The binder covered a mostly helical patch on a STAS domain-containing protein from Streptomyces. Leucines and an isoleucine made up the greasy part of this surface, alongside two arginines and several uncharged polar residues.

Target sequence: MRWESETFVQVRRHSRVFEVVVRGEIDYDESDLLGAAWDEADEYDMPATVVDLTGLTFGDSQLLRSLLDARRRHQANGRVFVLLGPLQESVTRLLTISGTLEHFTLTNSRAEAVRTTGGW

Starting binder, a 72-residue minibinder: SPPVDYDYLGKLILDLGDADDAEIVLRNFSKEQRQRIAEAFRAHYARKAEREGPLGREYIEAKREVERVARE

In silico complex, binder last:
């Protein structure tokens, strides 16, 4: 049986895009990792943030809270906030059941994310 | 399409702990569905308050918003 204790949040700066890569699981214990990433995105104040959720295997209300918080921060100062999928089933279900999926800009390839943000 | 899981949604909205996020979720449901979600929310809210004592301002504000949106 696989242990699911390891979660990574990695940030990368590009020319126009602040990239956040998320892998593993996000629940209450990991929520501070995303908050720290959003704080860094705010500090660099790039025109766009892309959150790569392709490696995220599980999310609950803490993931949703964190994503909605990031969206709100970006709307507040006109920055673009984009999710990079494809999303795995657990994450897709969370966003679908809560009815929040249409509140996010979801792209399903890096090429699409590049087009949506106007280049990285 | 699977049936709406009102207990799950009530807990989800409580765990979000934010009035604006509560409205975002609730707006996706009919008035009847929102009333059932609000019932589940109240039950989870009461259990949380019993375990932890009086809840902070963000939860009180979220509760007010849930009640408001459920009536509309």
């Amino acid at each position: 049986m696989r242990w699911e204790s390891e979660t990574f949040v990695q940030v990368r700066r590009h020319s126009r895009v602040f990239e956040v890569v998320v892998r593993g699981e996000i629940d209450y214990d990991e929520s501070d990792l995303l908050g720290a990433a959003w704080d860094e995105a705010d500090e660099y104040d790039m025109p766009a943030t892309v959150v790569d959720l392709t490696g995220l295997t599980f999310g609950d209300s803490q993931l949703l809270r964190s994503l909605l918080d990031a969206r709100r921060r970006h709307q507040a100062n006109g920055r673009v906030f984009v999710l990079l999928g494809p999303l795995q089933e657990s994450v897709t279900r969370l966003l679908t059941i809560s009815g929040t999926l249409e509140h996010f800009t979801l792209t399903n390839s890096r090429a699409e994310a590049v087009r949506t943000t106007g280049g990285w | 399409s699977p049936p709406v899981d009102y207990d799950y949604l009530g807990k989800l909205i409580l765990d979000l702990g934010d009035a604006d996020d509560a409205e975002i979720v609730l707006r996706n449901f009919s008035k009847e569905q929102r009333q059932r979600i609000a019932e589940a929310f109240r039950a989870h809210y009461a259990r949380k308050a019993e375990r932890e004592g009086p809840l902070g301002r963000e939860y009180i504000e979220a509760k007010r918003e849930v009640e408001r949106v459920a009536r509309e």

On the binder's first helix, Tyr8 and Leu9 lay against target Ile97, while Leu12 and Leu16 between them covered target Ser61, Leu64, Arg65 and Ser98. The second helix reached target Leu68, Arg72, Ser98, Gly99 and His103. Every structure and every effect on binding here came from computer prediction, and none was measured.

## Mutant 1: Gly17

With arginine in place of binder Gly17, the mutant was predicted to bind tighter than the starting design. The loop glycine had made no lasting contact, whereas the arginine hydrogen-bonded to target Gln62 and lay against target Arg65, with a backbone hydrogen bond there too. Elsewhere, binder Asp15 and Leu16 gained backbone hydrogen bonds to those two residues respectively, and binder Glu58 formed a salt bridge with Arg65. This network apparently outweighed the cost of bringing two positive charges together. The mutant became the reference, the design to beat.

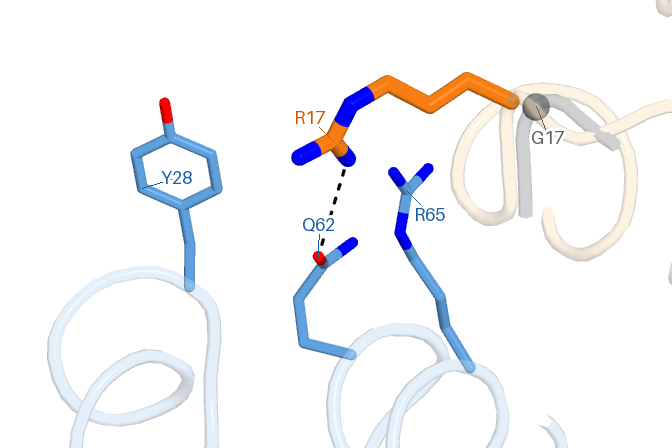
Arginine (orange) in place of binder Gly17 (gray), with target Tyr28, Gln62 and Arg65 in blue. These views use one predicted model apiece and draw its polar contacts as dashes; some don't hold up in repeat predictions, and the text doesn't count them.

## Mutant 2: Leu9

Alanine in place of binder Leu9, the model suggested, greatly hindered recognition of the target. The leucine had rested on target Ile97, and without it the binder could not be placed reliably. A methyl group was probably too short to maintain that hydrophobic contact.

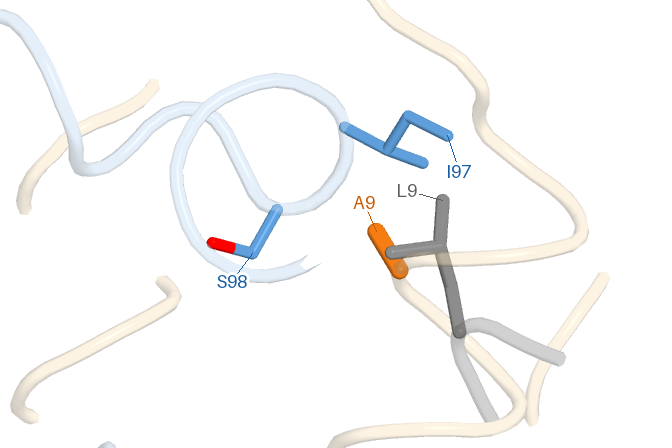
Alanine in place of binder Leu9, with target Ile97 and Ser98.

## Mutant 3: Leu9 and Arg17

With isoleucine in place of binder Leu9 and lysine in place of Arg17, the predicted interface was far worse than the reference's. Isoleucine still met target Ile97. Lysine kept a positive charge near target Arg65 but lost arginine's hydrogen bonds and packing. Binder Glu58 also lost its salt bridge, and Asp15 and Asn28 their bonds to target Gln62 and Ser98. Uncompensated repulsion was a plausible cause, though neither mutation was tested alone.

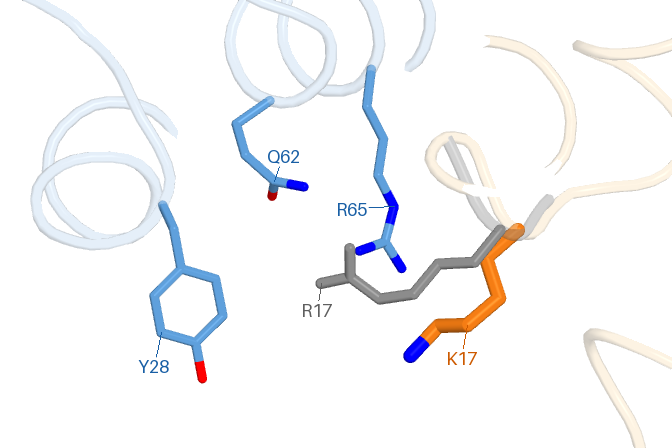
Lysine in place of binder Arg17, with target Tyr28, Gln62 and Arg65.

## Mutant 4: Asp21 and Val25

Methionine in place of binder Asp21, together with histidine in place of Val25, gave much weaker predicted binding. The aspartate had touched target Leu68 and paired with Arg72, and the valine had sat against target Ser98. No trustworthy arrangement emerged for the mutant, so the contacts could not show which change did the damage.

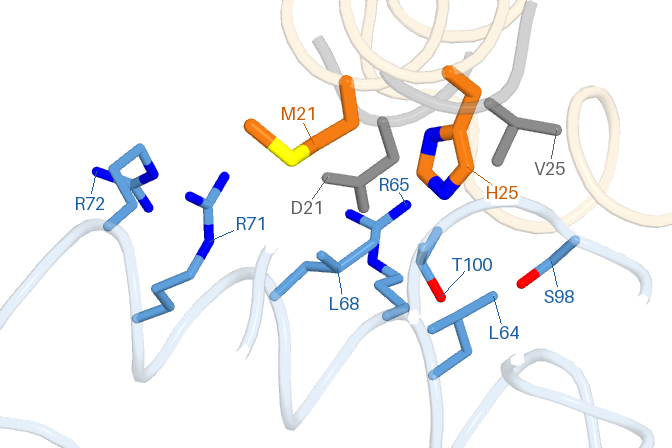
Methionine and histidine in place of binder Asp21 and Val25, with target residues including Leu68, Arg72 and Ser98.

## Mutant 5: Asn28

The model suggested that serine in place of binder Asn28 enhanced recognition. Asparagine had hydrogen-bonded to the backbone of target Ser98 and Gly99; serine kept only the bond and packing at Gly99. The contacts did not explain the gain, although a smaller polar group may have fitted more easily against the backbone. This mutant, carrying Arg17 and Ser28, became the reference.

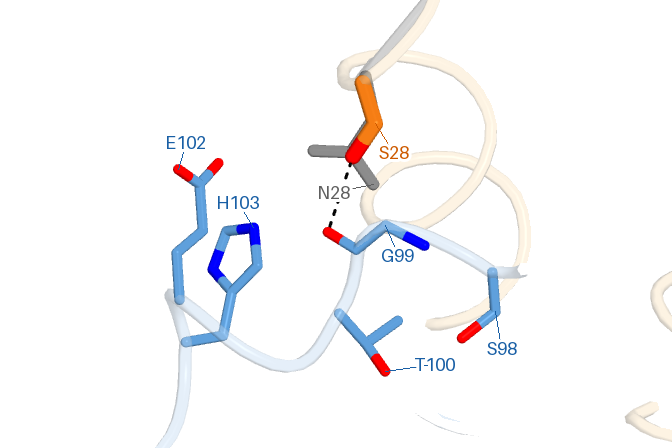
Serine in place of binder Asn28, with target residues including Ser98, Gly99 and His103.

## Mutant 6: Arg64

For glutamate in place of binder Arg64, the computed interface was about equal to the reference's. Neither side chain at this fourth-helix position held a contact with the target, which probably explained why even a charge reversal mattered so little. The mutation was not kept.

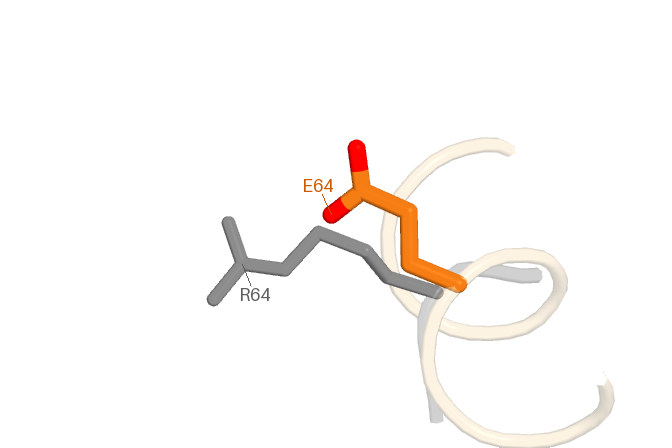
Glutamate in place of binder Arg64, with no target residue near enough to draw.

## Mutant 7: Asp18

With isoleucine in place of binder Asp18, the mutant was expected to bind more weakly. A salt bridge to target Arg72 gave way to a glancing touch, and binder Leu16 and Arg17 lost their backbone hydrogen bonds to target Arg65. New contacts from binder Asp15 to target Ser61 and from Leu16 to target Leu68 evidently did not compensate. A hydrophobic side chain seemed a poor match for this charged spot.

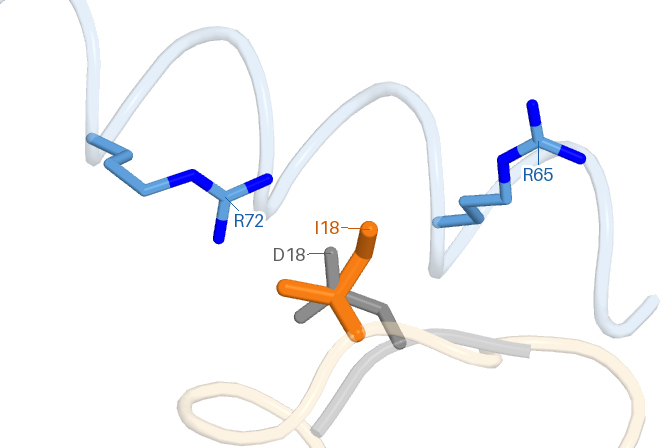
Isoleucine in place of binder Asp18, with target Arg65 and Arg72.

## Mutant 8: Arg17 and Asp21

Glycine in place of binder Arg17 and lysine in place of Asp21 severely hindered recognition in the model. Position 17 let go of target Arg65, as did binder Glu58. The lysine gave up aspartate's contacts with target Leu68 and Arg72, instead hydrogen-bonding to target Gln62 and lying against Arg65. Its positive charge beside that arginine may have compounded the loss of the loop contacts.

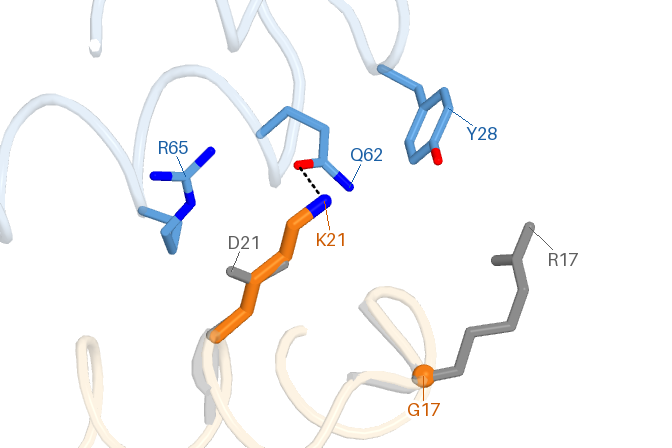
Glycine and lysine in place of binder Arg17 and Asp21, with the old binder laid onto the new pose beside target Tyr28, Gln62 and Arg65.

## Mutant 9: Arg17

With only glycine in place of binder Arg17, the predicted interface was worse than the reference's. Target Arg65 lost its contacts with position 17, its backbone hydrogen bond with binder Leu16 and its salt bridge with binder Glu58. The drop was smaller than in the preceding double mutant, implying that the lysine had added harm of its own.

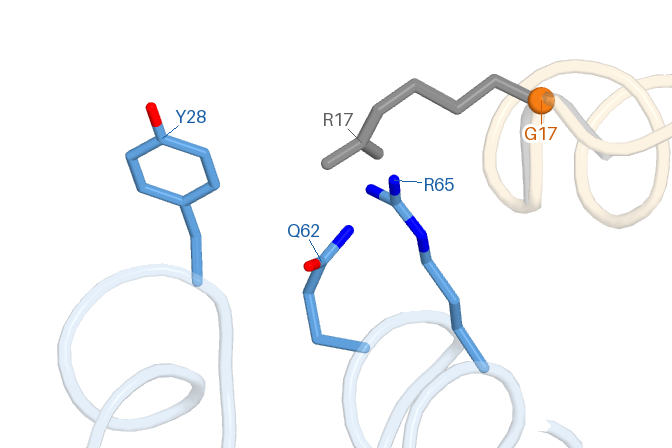
Glycine in place of binder Arg17, with target Tyr28, Gln62 and Arg65.

## Mutant 10: Arg17

Valine in place of binder Arg17 was predicted to weaken binding. Valine only grazed target Arg65, and binder Glu58 again lost its salt bridge, though binder Asp15 gained a contact with target Ser61. A short, branched side chain presumably lacked the reach to stand in for arginine.

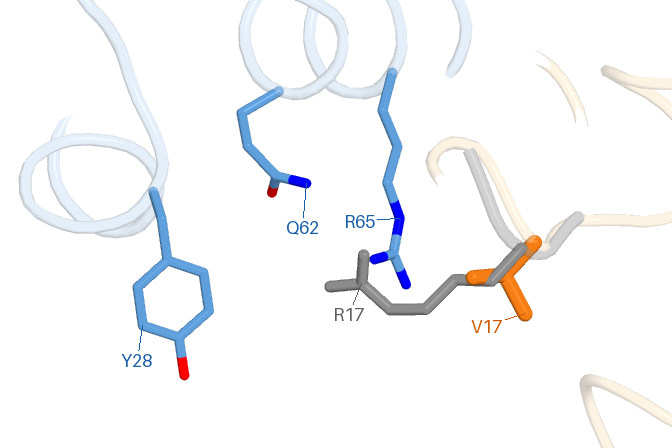
Valine in place of binder Arg17, with target Tyr28, Gln62 and Arg65.

## Mutant 11: Arg17

Modelling suggested that tyrosine in place of binder Arg17 strongly hindered recognition. Tyrosine both lay against target Arg65 and hydrogen-bonded to it, so touching that residue was not sufficient. Like lysine, glycine and valine, it came without the salt bridge from binder Glu58, hinting that arginine supported the surrounding geometry. The contacts did not explain why tyrosine fared even worse than glycine.

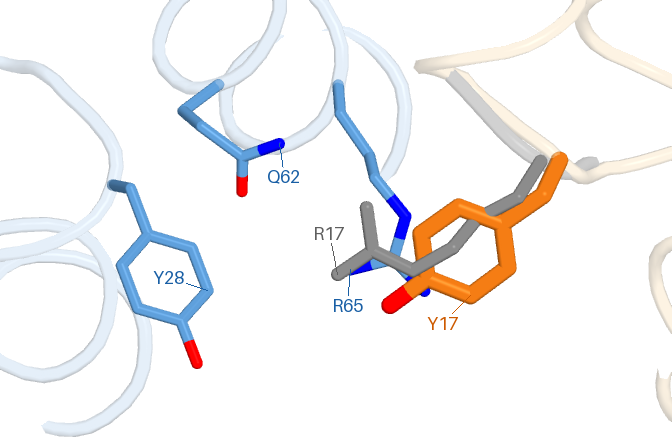
Tyrosine in place of binder Arg17, with target Tyr28, Gln62 and Arg65.

## Mutant 12: Asp20

For glutamine in place of binder Asp20, the modelled interface was roughly as good as the reference's. Aspartate had only brushed target Arg72, while glutamine leaned on it and made a hydrogen bond. An added bond can be offset by the loss of bonds to water or of charge attraction, which may have happened here. Asp20 stayed.

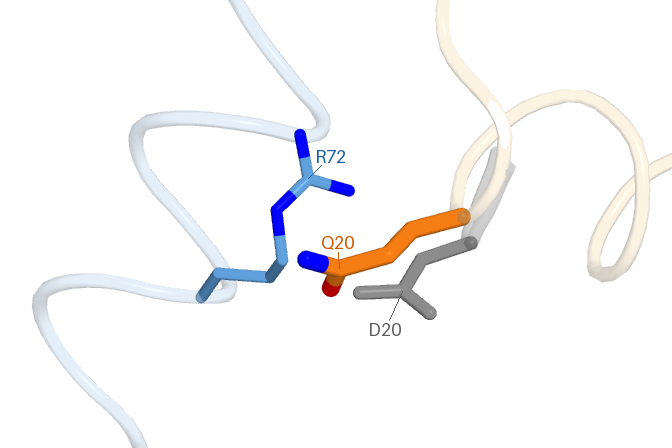
Glutamine in place of binder Asp20, with target Arg72.

## Mutant 13: Leu16 and Ser28

With isoleucine in place of binder Leu16 and arginine in place of Ser28, predicted binding was far weaker. The leucine had touched target Ser61, Leu64 and Arg65, and the serine had bonded to target Gly99. The mutant had no dependable docking geometry. Either altered branching at 16 or bulk at 28 could have been responsible.

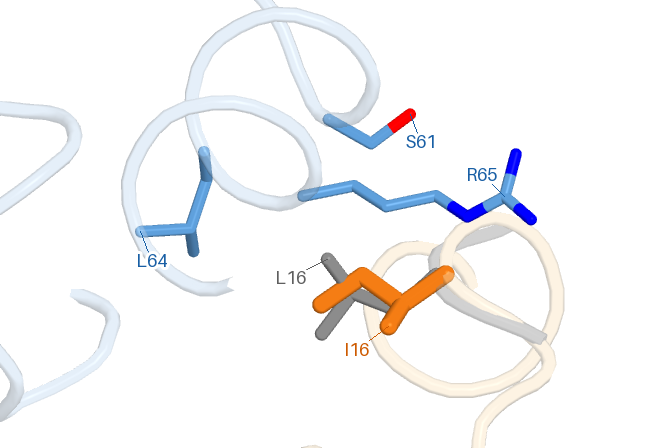
Isoleucine in place of binder Leu16, with target Ser61, Leu64 and Arg65.

## Mutant 14: Leu12

Glutamine in place of binder Leu12 greatly impaired recognition, according to the model. Leucine had contacted target Ser61 and Ser98; glutamine held only Ser61, hydrogen-bonding to its backbone. The binder shifted, bringing its Asp5 onto target Ile97 and its Tyr8 onto target Leu94 and Ser98. Meanwhile binder Leu16 left target Leu64, and the backbone bonds to target Arg65 broke. A polar amide probably sat badly within this packed area.

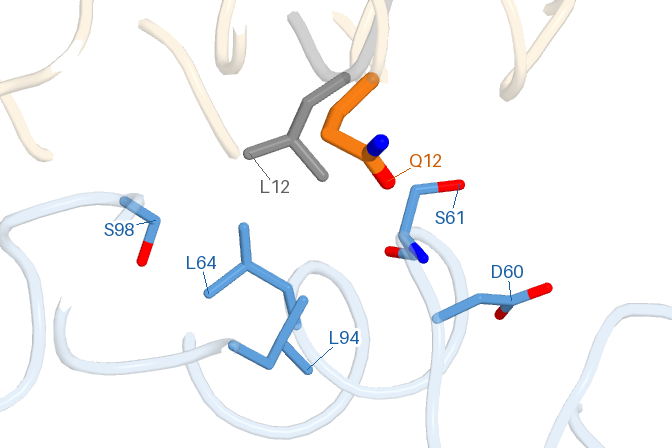
Glutamine in place of binder Leu12, with target residues including Ser61, Leu64, Leu94 and Ser98.

## Mutant 15: Tyr8 and Asp18

With valine in place of binder Tyr8 and glutamate in place of Asp18, the computed interface was worse than the reference's. Valine scarcely reached target Ile97, where the tyrosine had rested. Glutamate touched target Arg72 without keeping the salt bridge, and binder Arg17 lost its hold on target Arg65. Either mutation could have caused the decline, but conserving a charge had not conserved its pairing.

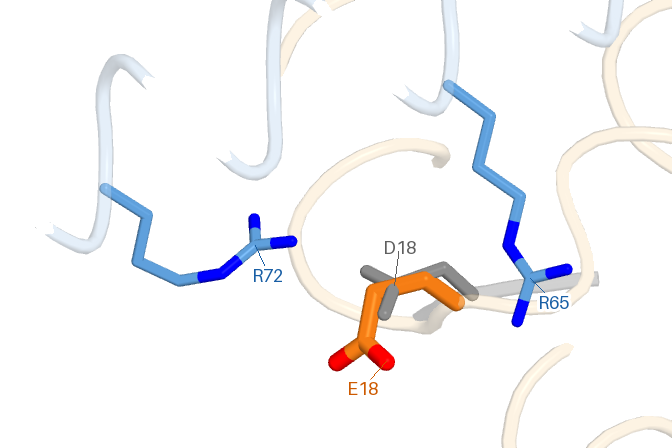
Glutamate in place of binder Asp18, with target Arg65 and Arg72.

## Mutant 16: Asp21 and Glu72

With alanine in place of binder Asp21 and glutamine in place of binder Glu72, the mutant was predicted to bind tighter. Alanine gave up the salt bridge to target Arg72 and most of the contact with Leu68. Binder Asp18 now formed a salt bridge with target Arg65, while binder Arg17 lost its backbone bond there. The binder's last residue had no stable contact before or after. A smaller residue at 21 may have let the loop settle differently, but neither mutation was isolated. Both went into the new reference.

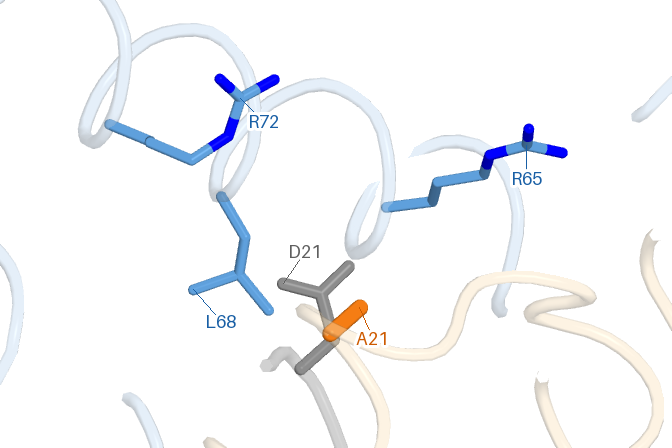
Alanine in place of binder Asp21, with target Arg65, Leu68 and Arg72.

## Mutant 17: Asp15

For glutamate in place of binder Asp15, the predicted interface about matched the reference's. Both residues made a backbone hydrogen bond with target Gln62, an interaction seemingly indifferent to the extra side-chain length. Asp15 was retained.

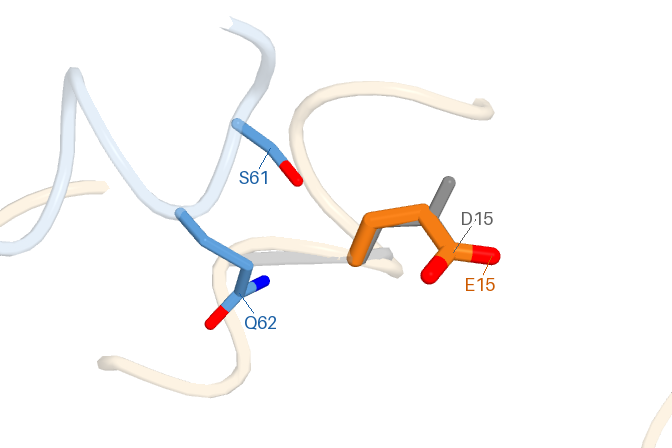
Glutamate in place of binder Asp15, with target Ser61 and Gln62.

## The final design and its lessons

Mutant 16 was the best overall, with a confidently modelled interface and far better predicted binding than the start. It carried arginine in place of Gly17, alanine in place of Asp21, serine in place of Asn28 and glutamine in place of Glu72.

Final sequence: SPPVDYDYLGKLILDLRDADAAEIVLRSFSKEQRQRIAEAFRAHYARKAEREGPLGREYIEAKREVERVARQ

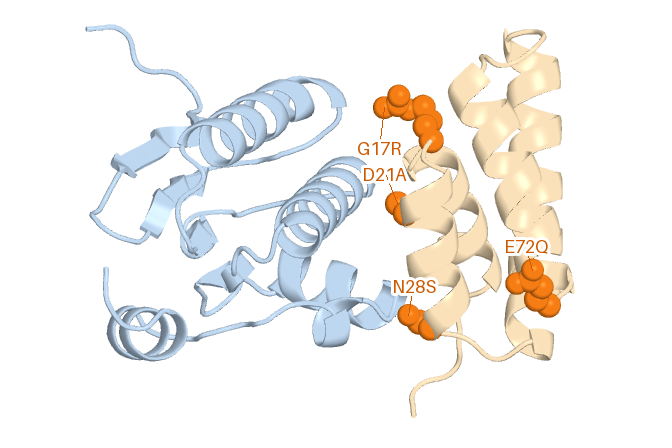
The final complex, with the target pale blue, the binder pale orange and the side chains that differ from the start as orange spheres.

The predictions favored a hydrophobic face on the binder's first helix: Tyr8 and Leu9 on target Ile97, Leu12 on target Ser61, and Leu16 across target Ser61, Leu64 and Arg65. Further along, binder Ile24 covered target Leu68 and His103, and binder Val25 and Phe29 met target Ser98, though none of these three was varied alone. At binder position 28, a small hydrogen-bonding serine suited the backbone of target Gly99.

In the binder's loop, the predictions preferred arginine at 17, which ended up against target Tyr28 and bonded to Gln62, and aspartate at 18, which joined binder Glu58 in pairing with target Arg65. Position 21 could do without its salt bridge and accommodated alanine. The predictions disfavored shrinking binder Leu9 to alanine, putting a polar amide at 12, a hydrophobic residue at 18 or lysine at 21, and every replacement tried for Arg17.